A tyrosine sits on a strand of the target, a PapD-family chaperone from Escherichia coli, in a site it shares with isoleucines, loop prolines and arginines. The binder is a 116-residue nanobody, and residues are numbered sequentially along each chain, not by an antibody scheme. Every structure and outcome here reflects a computed view of the interface, not a laboratory measurement.

Target sequence: MTFIKGLPLMLLTISLGCNAAVQPDRTRIVFNANDKATSLRIENQSDKLPYLAYSWIENEKGEKSDALLVALPPIQRLEPKATSQVRVVKQASTTQLPGDRETLFFYNMREIPPAPDKSSDHAILQVAIQSRIKLFWRPAALRKKAGEKVELQLQVSQQGNQLTLKILPRII

Starting nanobody: QVQLVESGGGLVQPRGSLRLSCAASGFTEGIDIMSWYRQAPGKEREMVSTINKSGSYINYSDSVKGRFTISRDNAKNTVYLHMNSLKPEDTAVYYCNAISPPNNPWGQGTQVTVSS

In silico complex, binder last:
Amino acid sequence: MTFIKGLPLMLLTISLGCNAAVQPDRTRIVFNANDKATSLRIENQSDKLPYLAYSWIENEKGEKSDALLVALPPIQRLEPKATSQVRVVKQASTTQLPGDRETLFFYNMREIPPAPDKSSDHAILQVAIQSRIKLFWRPAALRKKAGEKVELQLQVSQQGNQLTLKILPRII
Amino acid sequence: QVQLVESGGGLVQPRGSLRLSCAASGFTEGIDIMSWYRQAPGKEREMVSTINKSGSYINYSDSVKGRFTISRDNAKNTVYLHMNSLKPEDTAVYYCNAISPPNNPWGQGTQVTVSS
Repeated sequence: MTFIKGLPLMLLTISLGCNAAVQPDRTRIVFNANDKATSLRIENQSDKLPYLAYSWIENEKGEKSDALLVALPPIQRLEPKATSQVRVVKQASTTQLPGDRETLFFYNMREIPPAPDKSSDHAILQVAIQSRIKLFWRPAALRKKAGEKVELQLQVSQQGNQLTLKILPRII
Repeated sequence: QVQLVESGGGLVQPRGSLRLSCAASGFTEGIDIMSWYRQAPGKEREMVSTINKSGSYINYSDSVKGRFTISRDNAKNTVYLHMNSLKPEDTAVYYCNAISPPNNPWGQGTQVTVSS
């Protein structure tokens, strides 16, 4: 019995192939509490395939919820190389959020290949990438002003594949 | 095994009405988004209407807005499409879709024919 010892290195060279077809235009979102909504741009990077973009919000507990912030539309089609927008809209219940610190949410977007116009055969595997972006609710009292310097205190925690960042601004 | 089964298609005269149903089974969790699509011969499959689990998001394509109504019964995992004021251009195979990753199944479709 011969062991194949030379294959592990070739599997590591494929790790760079994990690029999503549909990508957001940023790695974090700030929602200023005085605004009615904020938006981000999403783009289908594929030049061949249309994709659906499925969007949702997680609250600070990591639970899917639209009770405070809502991502609209929750589902949309993007043609190859197309761009579109997702709007994050606040609910009236956001008046209950703390005014003296930011609150962390997550914006999620999962790409879905449009399946099968002519064939829905079992031979098709759906591989989809999910983007999970930190979404900071920023009270009006913490909004940065022109010329004002804000020192940031960063707290980092990790649970599985998720890092949590708390930004604790201090105004001097 | 997740599956969607459409029913309620048929032949109907112009300005008539029809109610489509789509029953979902095999899901271990509630289904977030349910949608109706349609495909006429020689055309691309197009979205007709979409509804989320709570009913707080409902969307219609411009071609059916004001004539069609989507609703769902979460206890039965069933989505409905009530079609009023039907036109010959509504003739298509109507497909149900569910978005509940990793499962995003389609039904086999139900034929709607609006004849003059």

The tyrosine is target Y54. From the binder's CDR1 loop, D32 hydrogen bonds to it and rests against it, while I33 touches both Y54 and target P74. In CDR2, Y57 covers target L72, P73 and P74. In CDR3, I99 meets target Y54 and I112, P101 meets target Y54 and R110, and N104 lies against I112. Each variant is made by mutating the current lead, the best binder so far, and is compared with it.

N103T, in CDR3, scores above the starting design and becomes the current lead. Neither the asparagine nor the threonine keeps a steady contact with the target, so the contacts do not explain the gain.

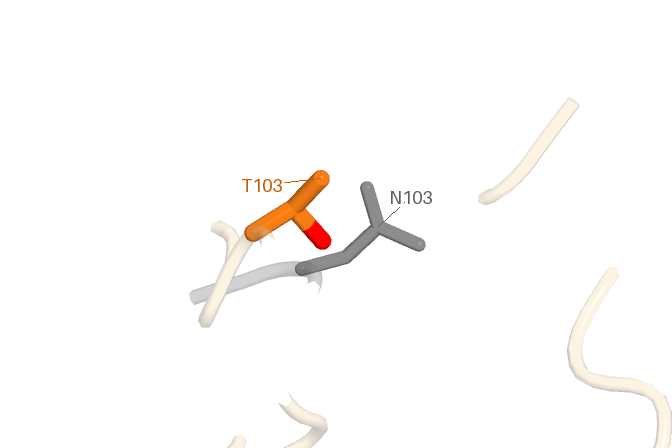
N103T, with no target residue near enough to draw; close-ups show the old side chain in gray, the new one in orange and target residues in blue. Dashes in these pictures mark polar contacts in a single prediction; the text counts only contacts that most of the models share.

I33L, in CDR1, is a predicted loss and is set aside. Leucine keeps isoleucine's contacts with target Y54 and P74 and adds I75, but neighboring binder D32 stops packing against Y54. Moving the side chain's branch point may, in this setting, cost more next door than the added contact returns.

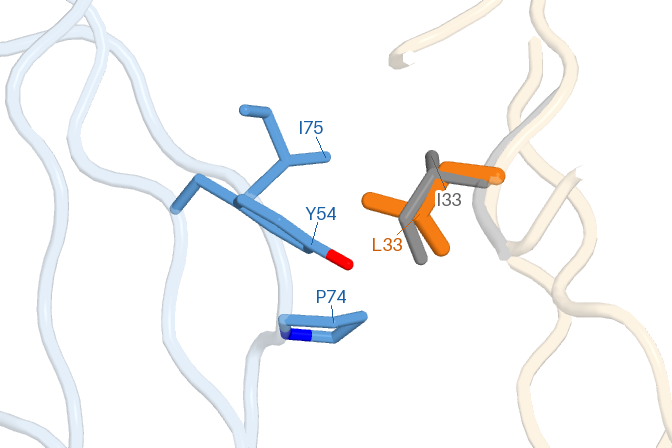
I33L beside target Y54, P74 and I75.

Y57W in CDR2 and P102S in CDR3 together score above the current lead, and both are kept. Tryptophan retains target L72, P73 and P74 and reaches I75, a nonpolar stretch that plausibly suits its broader ring. Position 102 only grazes target R110 before and after. Elsewhere, binder D32 gains contact with target K64, framework E44 forms a salt bridge with target R77, and S100 gains a backbone hydrogen bond to R110, while P101 loses its packing there. Neither mutation can take the credit alone.

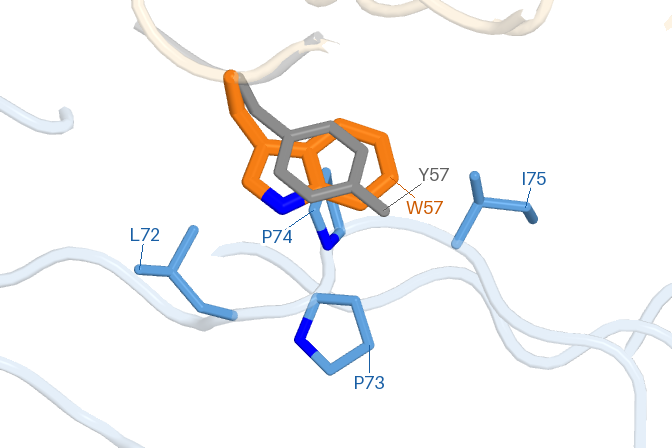
Y57W with target L72, P73, P74 and I75, the old binder laid onto the new pose.

T103S scores about level with the current lead, so threonine stays. Where threonine only brushes target R110, serine makes a backbone hydrogen bond to it, but the salt bridge from binder E44 to target R77 disappears. These changes may offset each other.

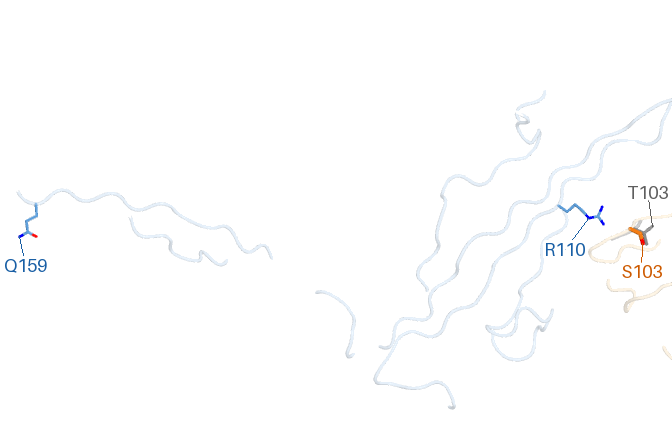
T103S near target R110 and Q159.

Combining S100Y and N104E in CDR3 brings a large predicted loss. In the current lead, both positions hydrogen bond to target R110, S100 through a backbone bond, and N104 also touches target I112. The variant cannot be placed reliably on the target, leaving no new contacts to read. Glutamate might seem a natural partner for arginine, but its effect cannot be separated from that of the bulky tyrosine.

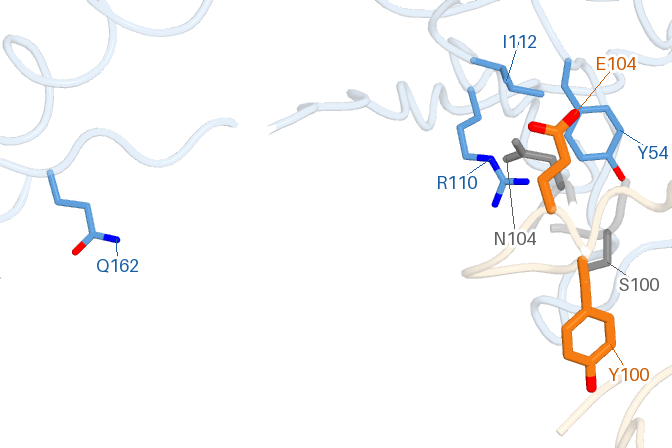
S100Y and N104E with target Y54, R110, I112 and Q162.

I99Q scores far below the current lead. This CDR3 isoleucine nestles among target Y54, I75 and I112, whereas the glutamine variant has no dependable pose. A likely reason is that a polar amide gives up water on burial and finds little compensation among these largely nonpolar side chains.

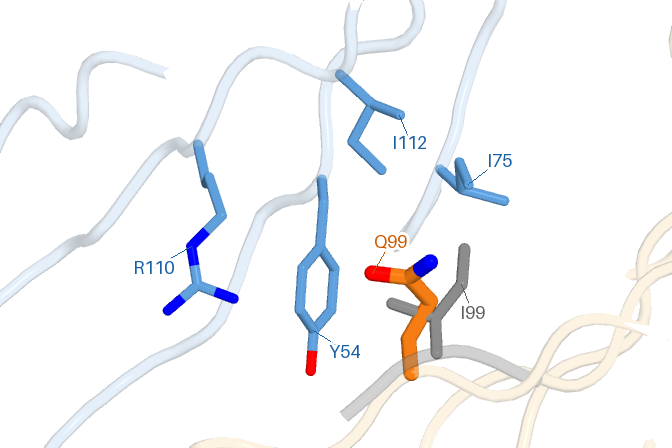
I99Q among target Y54, I75, R110 and I112.

With T50I, in CDR2, the result is a predicted loss. Threonine hardly reaches target I75, while isoleucine settles against it, and binder W106 gains contact with target A115. However, binder E44 loses its salt bridge with target R77. The extra bulk may shift the binder, a reminder that added nonpolar contact need not improve an interface.

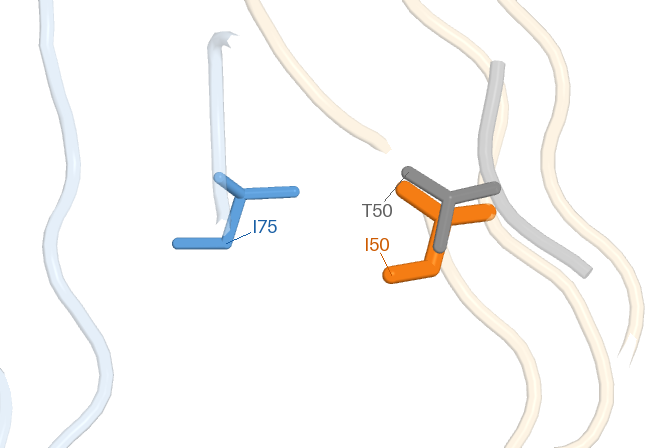
T50I next to target I75.

S100A also scores below the current lead. The backbone hydrogen bond to target R110 survives, so the contacts leave the loss unexplained. The serine hydroxyl might help shape CDR3, though that is conjecture.

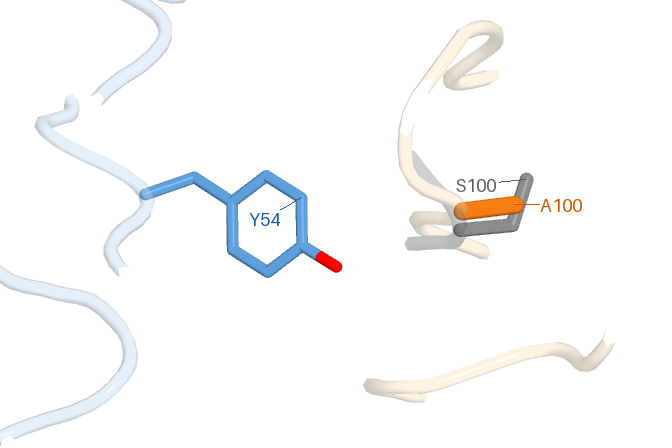
S100A near target Y54.

D32E, in CDR1, produces a large predicted loss. Aspartate lies against target Y54 and K64, hydrogen bonding to the first and forming a salt bridge with the second. With glutamate, the binder's placement becomes uncertain. Because the charge is unchanged, the extra methylene probably spoils the geometry that lets one carboxylate serve both partners.

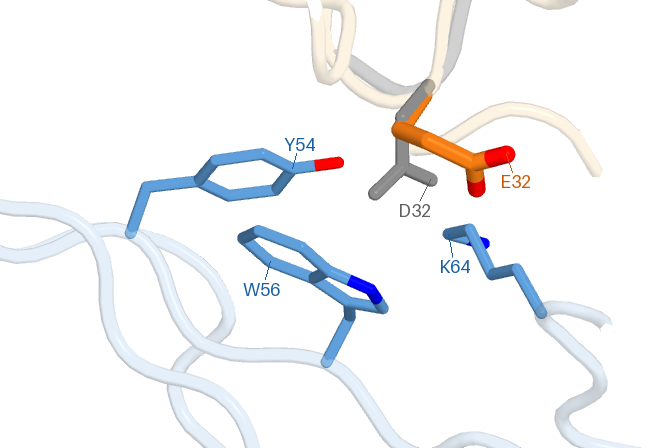
D32E with target Y54, W56 and K64, the variant laid onto the earlier design's pose.

Pairing D32E with N104G likewise scores far below the current lead. No trustworthy pose emerges to replace the contacts of D32 with target Y54 and K64, or of N104 with target R110 and I112. Since D32E causes a large loss by itself, this shows only that glycine does not rescue it.

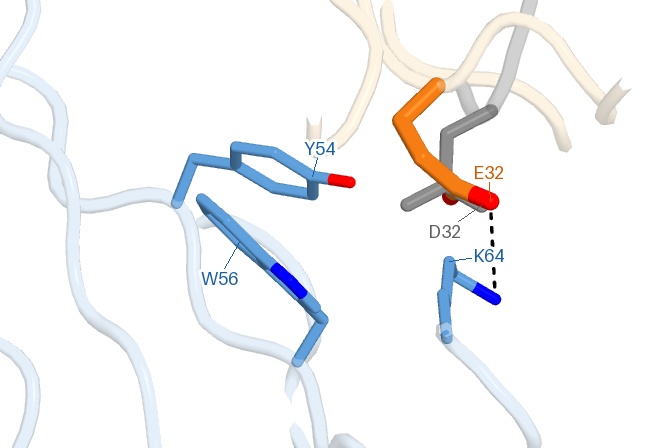
D32E, from the variant that also carries N104G, with target Y54, W56 and K64.

P101L and S102F, adjacent in CDR3, give a large predicted loss. In the current lead, P101 rests on target W56 and has a backbone hydrogen bond to target R110, which S102 merely skims. The variant finds no reliable position. Larger nonpolar side chains may crowd this loop, but either mutation could be responsible.

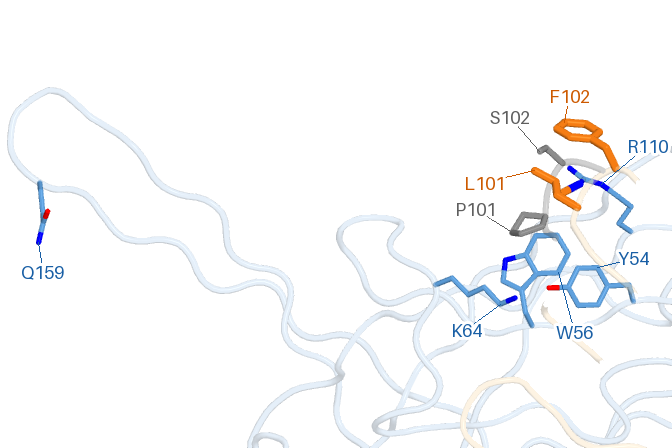
P101L and S102F with target Y54, W56, K64, R110 and Q159.

I33T scores far below the current lead. Isoleucine here contacts target Y54, P74 and I75, and with threonine the pose is no longer dependable. Threonine branches in the same place but is smaller and carries a hydroxyl, which suggests that this patch needs nonpolar bulk.

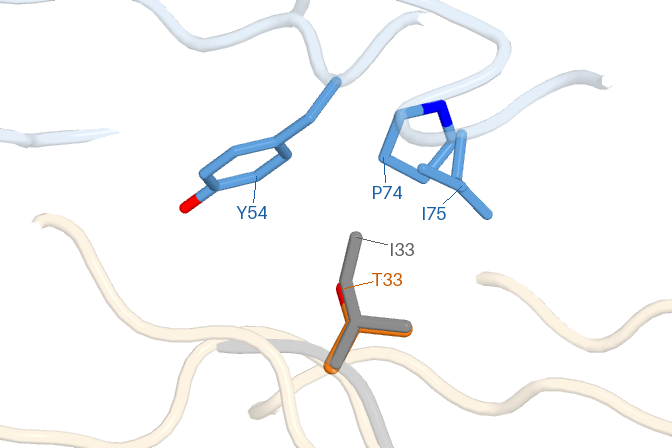
I33T with target Y54, P74 and I75, the variant laid onto the earlier design's pose.

I99D together with S100V is a large predicted loss. The current lead has I99 against target Y54, I75 and I112, and a backbone hydrogen bond from S100 to target R110; the variant's contacts are too uncertain to read. A penalty for burying charge would agree with I99Q, although S100A shows that position 100 is sensitive too.

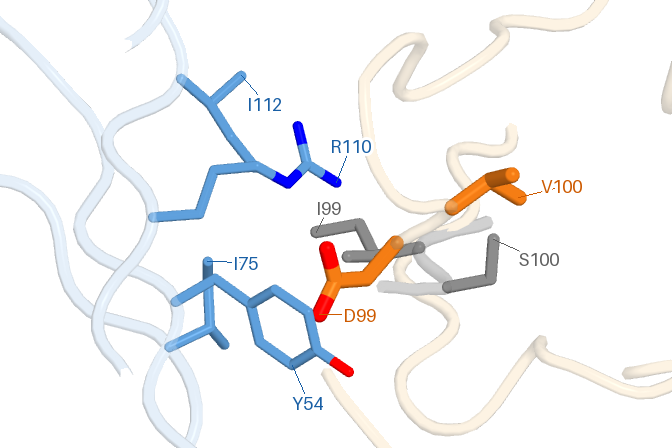
I99D and S100V with target Y54, I75, R110 and I112, the variant laid onto the earlier design's pose.

I33L, now made in a binder carrying W57 and S102, scores above the current lead and is carried forward. Leucine touches target Y54, P74 and I75 just as isoleucine does, so the contacts do not account for the gain. This time binder D32 keeps its packing on Y54, which may be why the earlier loss does not recur. A mutation's predicted value can depend on the sequence around it.

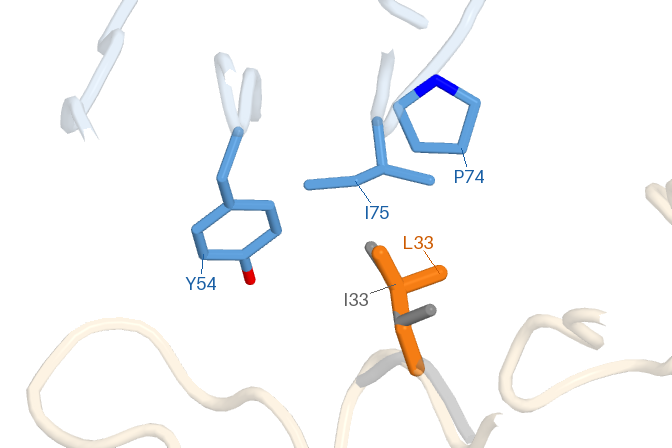
I33L in the binder carrying W57 and S102, with target Y54, P74 and I75.

D32Y with P101T scores far below the new current lead, and the binder cannot be positioned with confidence. Tyrosine removes the carboxylate that engages target Y54 and K64, while threonine replaces the proline ring lying on target W56. Either change, or both, could cause the loss.

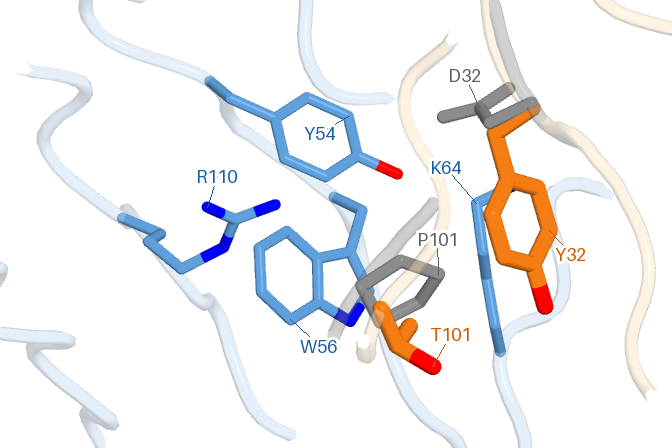
D32Y and P101T with target Y54, W56, K64 and R110, the variant laid onto the earlier design's pose.

P101I alone brings a large predicted loss. Proline's contact with target W56 and backbone hydrogen bond to target R110 give way to an unresolved pose. Nonpolar character is evidently not enough here, and isoleucine's branch close to the backbone may fit the loop poorly.

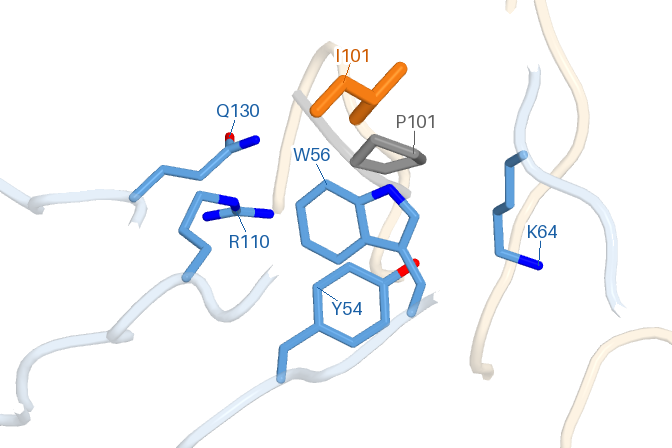
P101I with target Y54, W56, K64, R110 and Q130, the variant laid onto the earlier design's pose.

P101K comes out roughly even with the current lead, which keeps its proline. Lysine preserves the contact with target W56 and the backbone bond to R110, and adds a salt bridge with target E58 and a hydrogen bond to the backbone of target G62. Proline is therefore replaceable. Lysine's unbranched chain may fit where isoleucine does not, with its new polar contacts perhaps just repaying the lost rigidity.

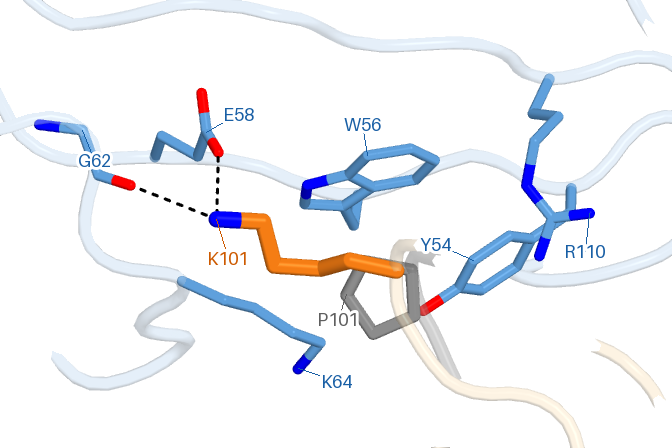
P101K with target Y54, W56, E58, G62, K64 and R110.

W57H combined with N104Q scores far below the current lead. Tryptophan covers target P73, P74 and I75, and asparagine engages target R110 and I112, but the variant yields no credible pose. Histidine offers a smaller, more polar ring and glutamine moves the amide outward; either could matter.

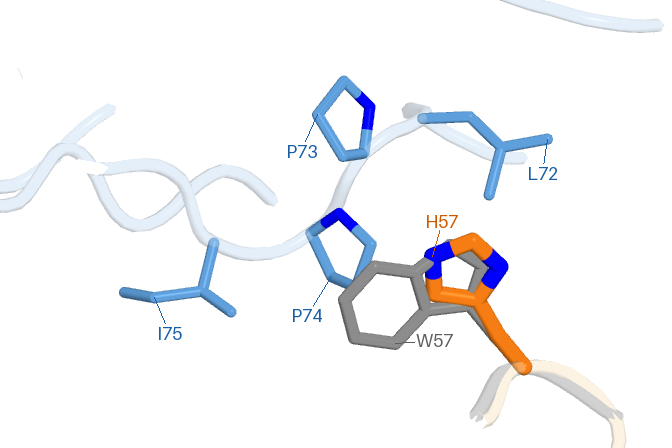
W57H with target L72, P73, P74 and I75, the variant laid onto the earlier design's pose.

The best design overall carries I33L, Y57W, P102S and N103T. It scores far above the starting nanobody, and its interface is predicted with confidence.

Final nanobody: QVQLVESGGGLVQPRGSLRLSCAASGFTEGIDLMSWYRQAPGKEREMVSTINKSGSWINYSDSVKGRFTISRDNAKNTVYLHMNSLKPEDTAVYYCNAISPSTNPWGQGTQVTVSS

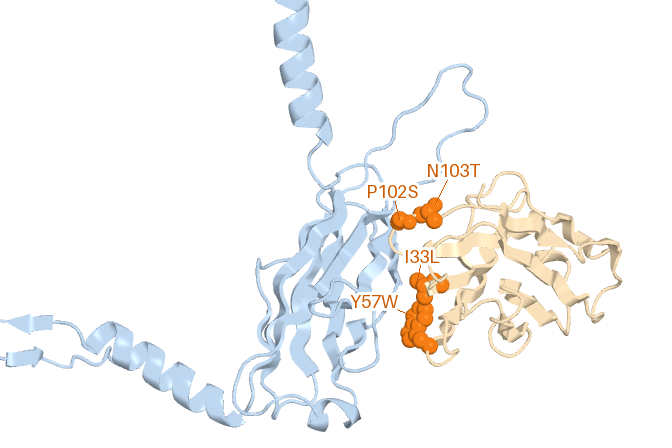
The whole final complex, with the target in pale blue, the binder in pale orange and the side chains that differ from the start as orange spheres.

For this target, the predictions favor a nonpolar core edged by precisely placed polar groups. The core uses binder L33 and I99 around target Y54, P74, I75 and I112, and a broad aromatic at binder position 57 over target P73 to I75. Leucine is preferred at 33 only once W57 and S102 are present. At the edge, the favored binder has a short acidic side chain, D32, for target Y54 and K64, and keeps E44 paired with target R77. Its CDR3 holds target R110 through backbone hydrogen bonds at S100, P101 and T103, plus a hydrogen bond from N104, a position never mutated alone. Serine is preferred at 100, and either proline or lysine at 101 suits target W56. The predictions argue against polar residues at binder positions 33 and 99, a longer acid at 32, and isoleucine at 50 or 101.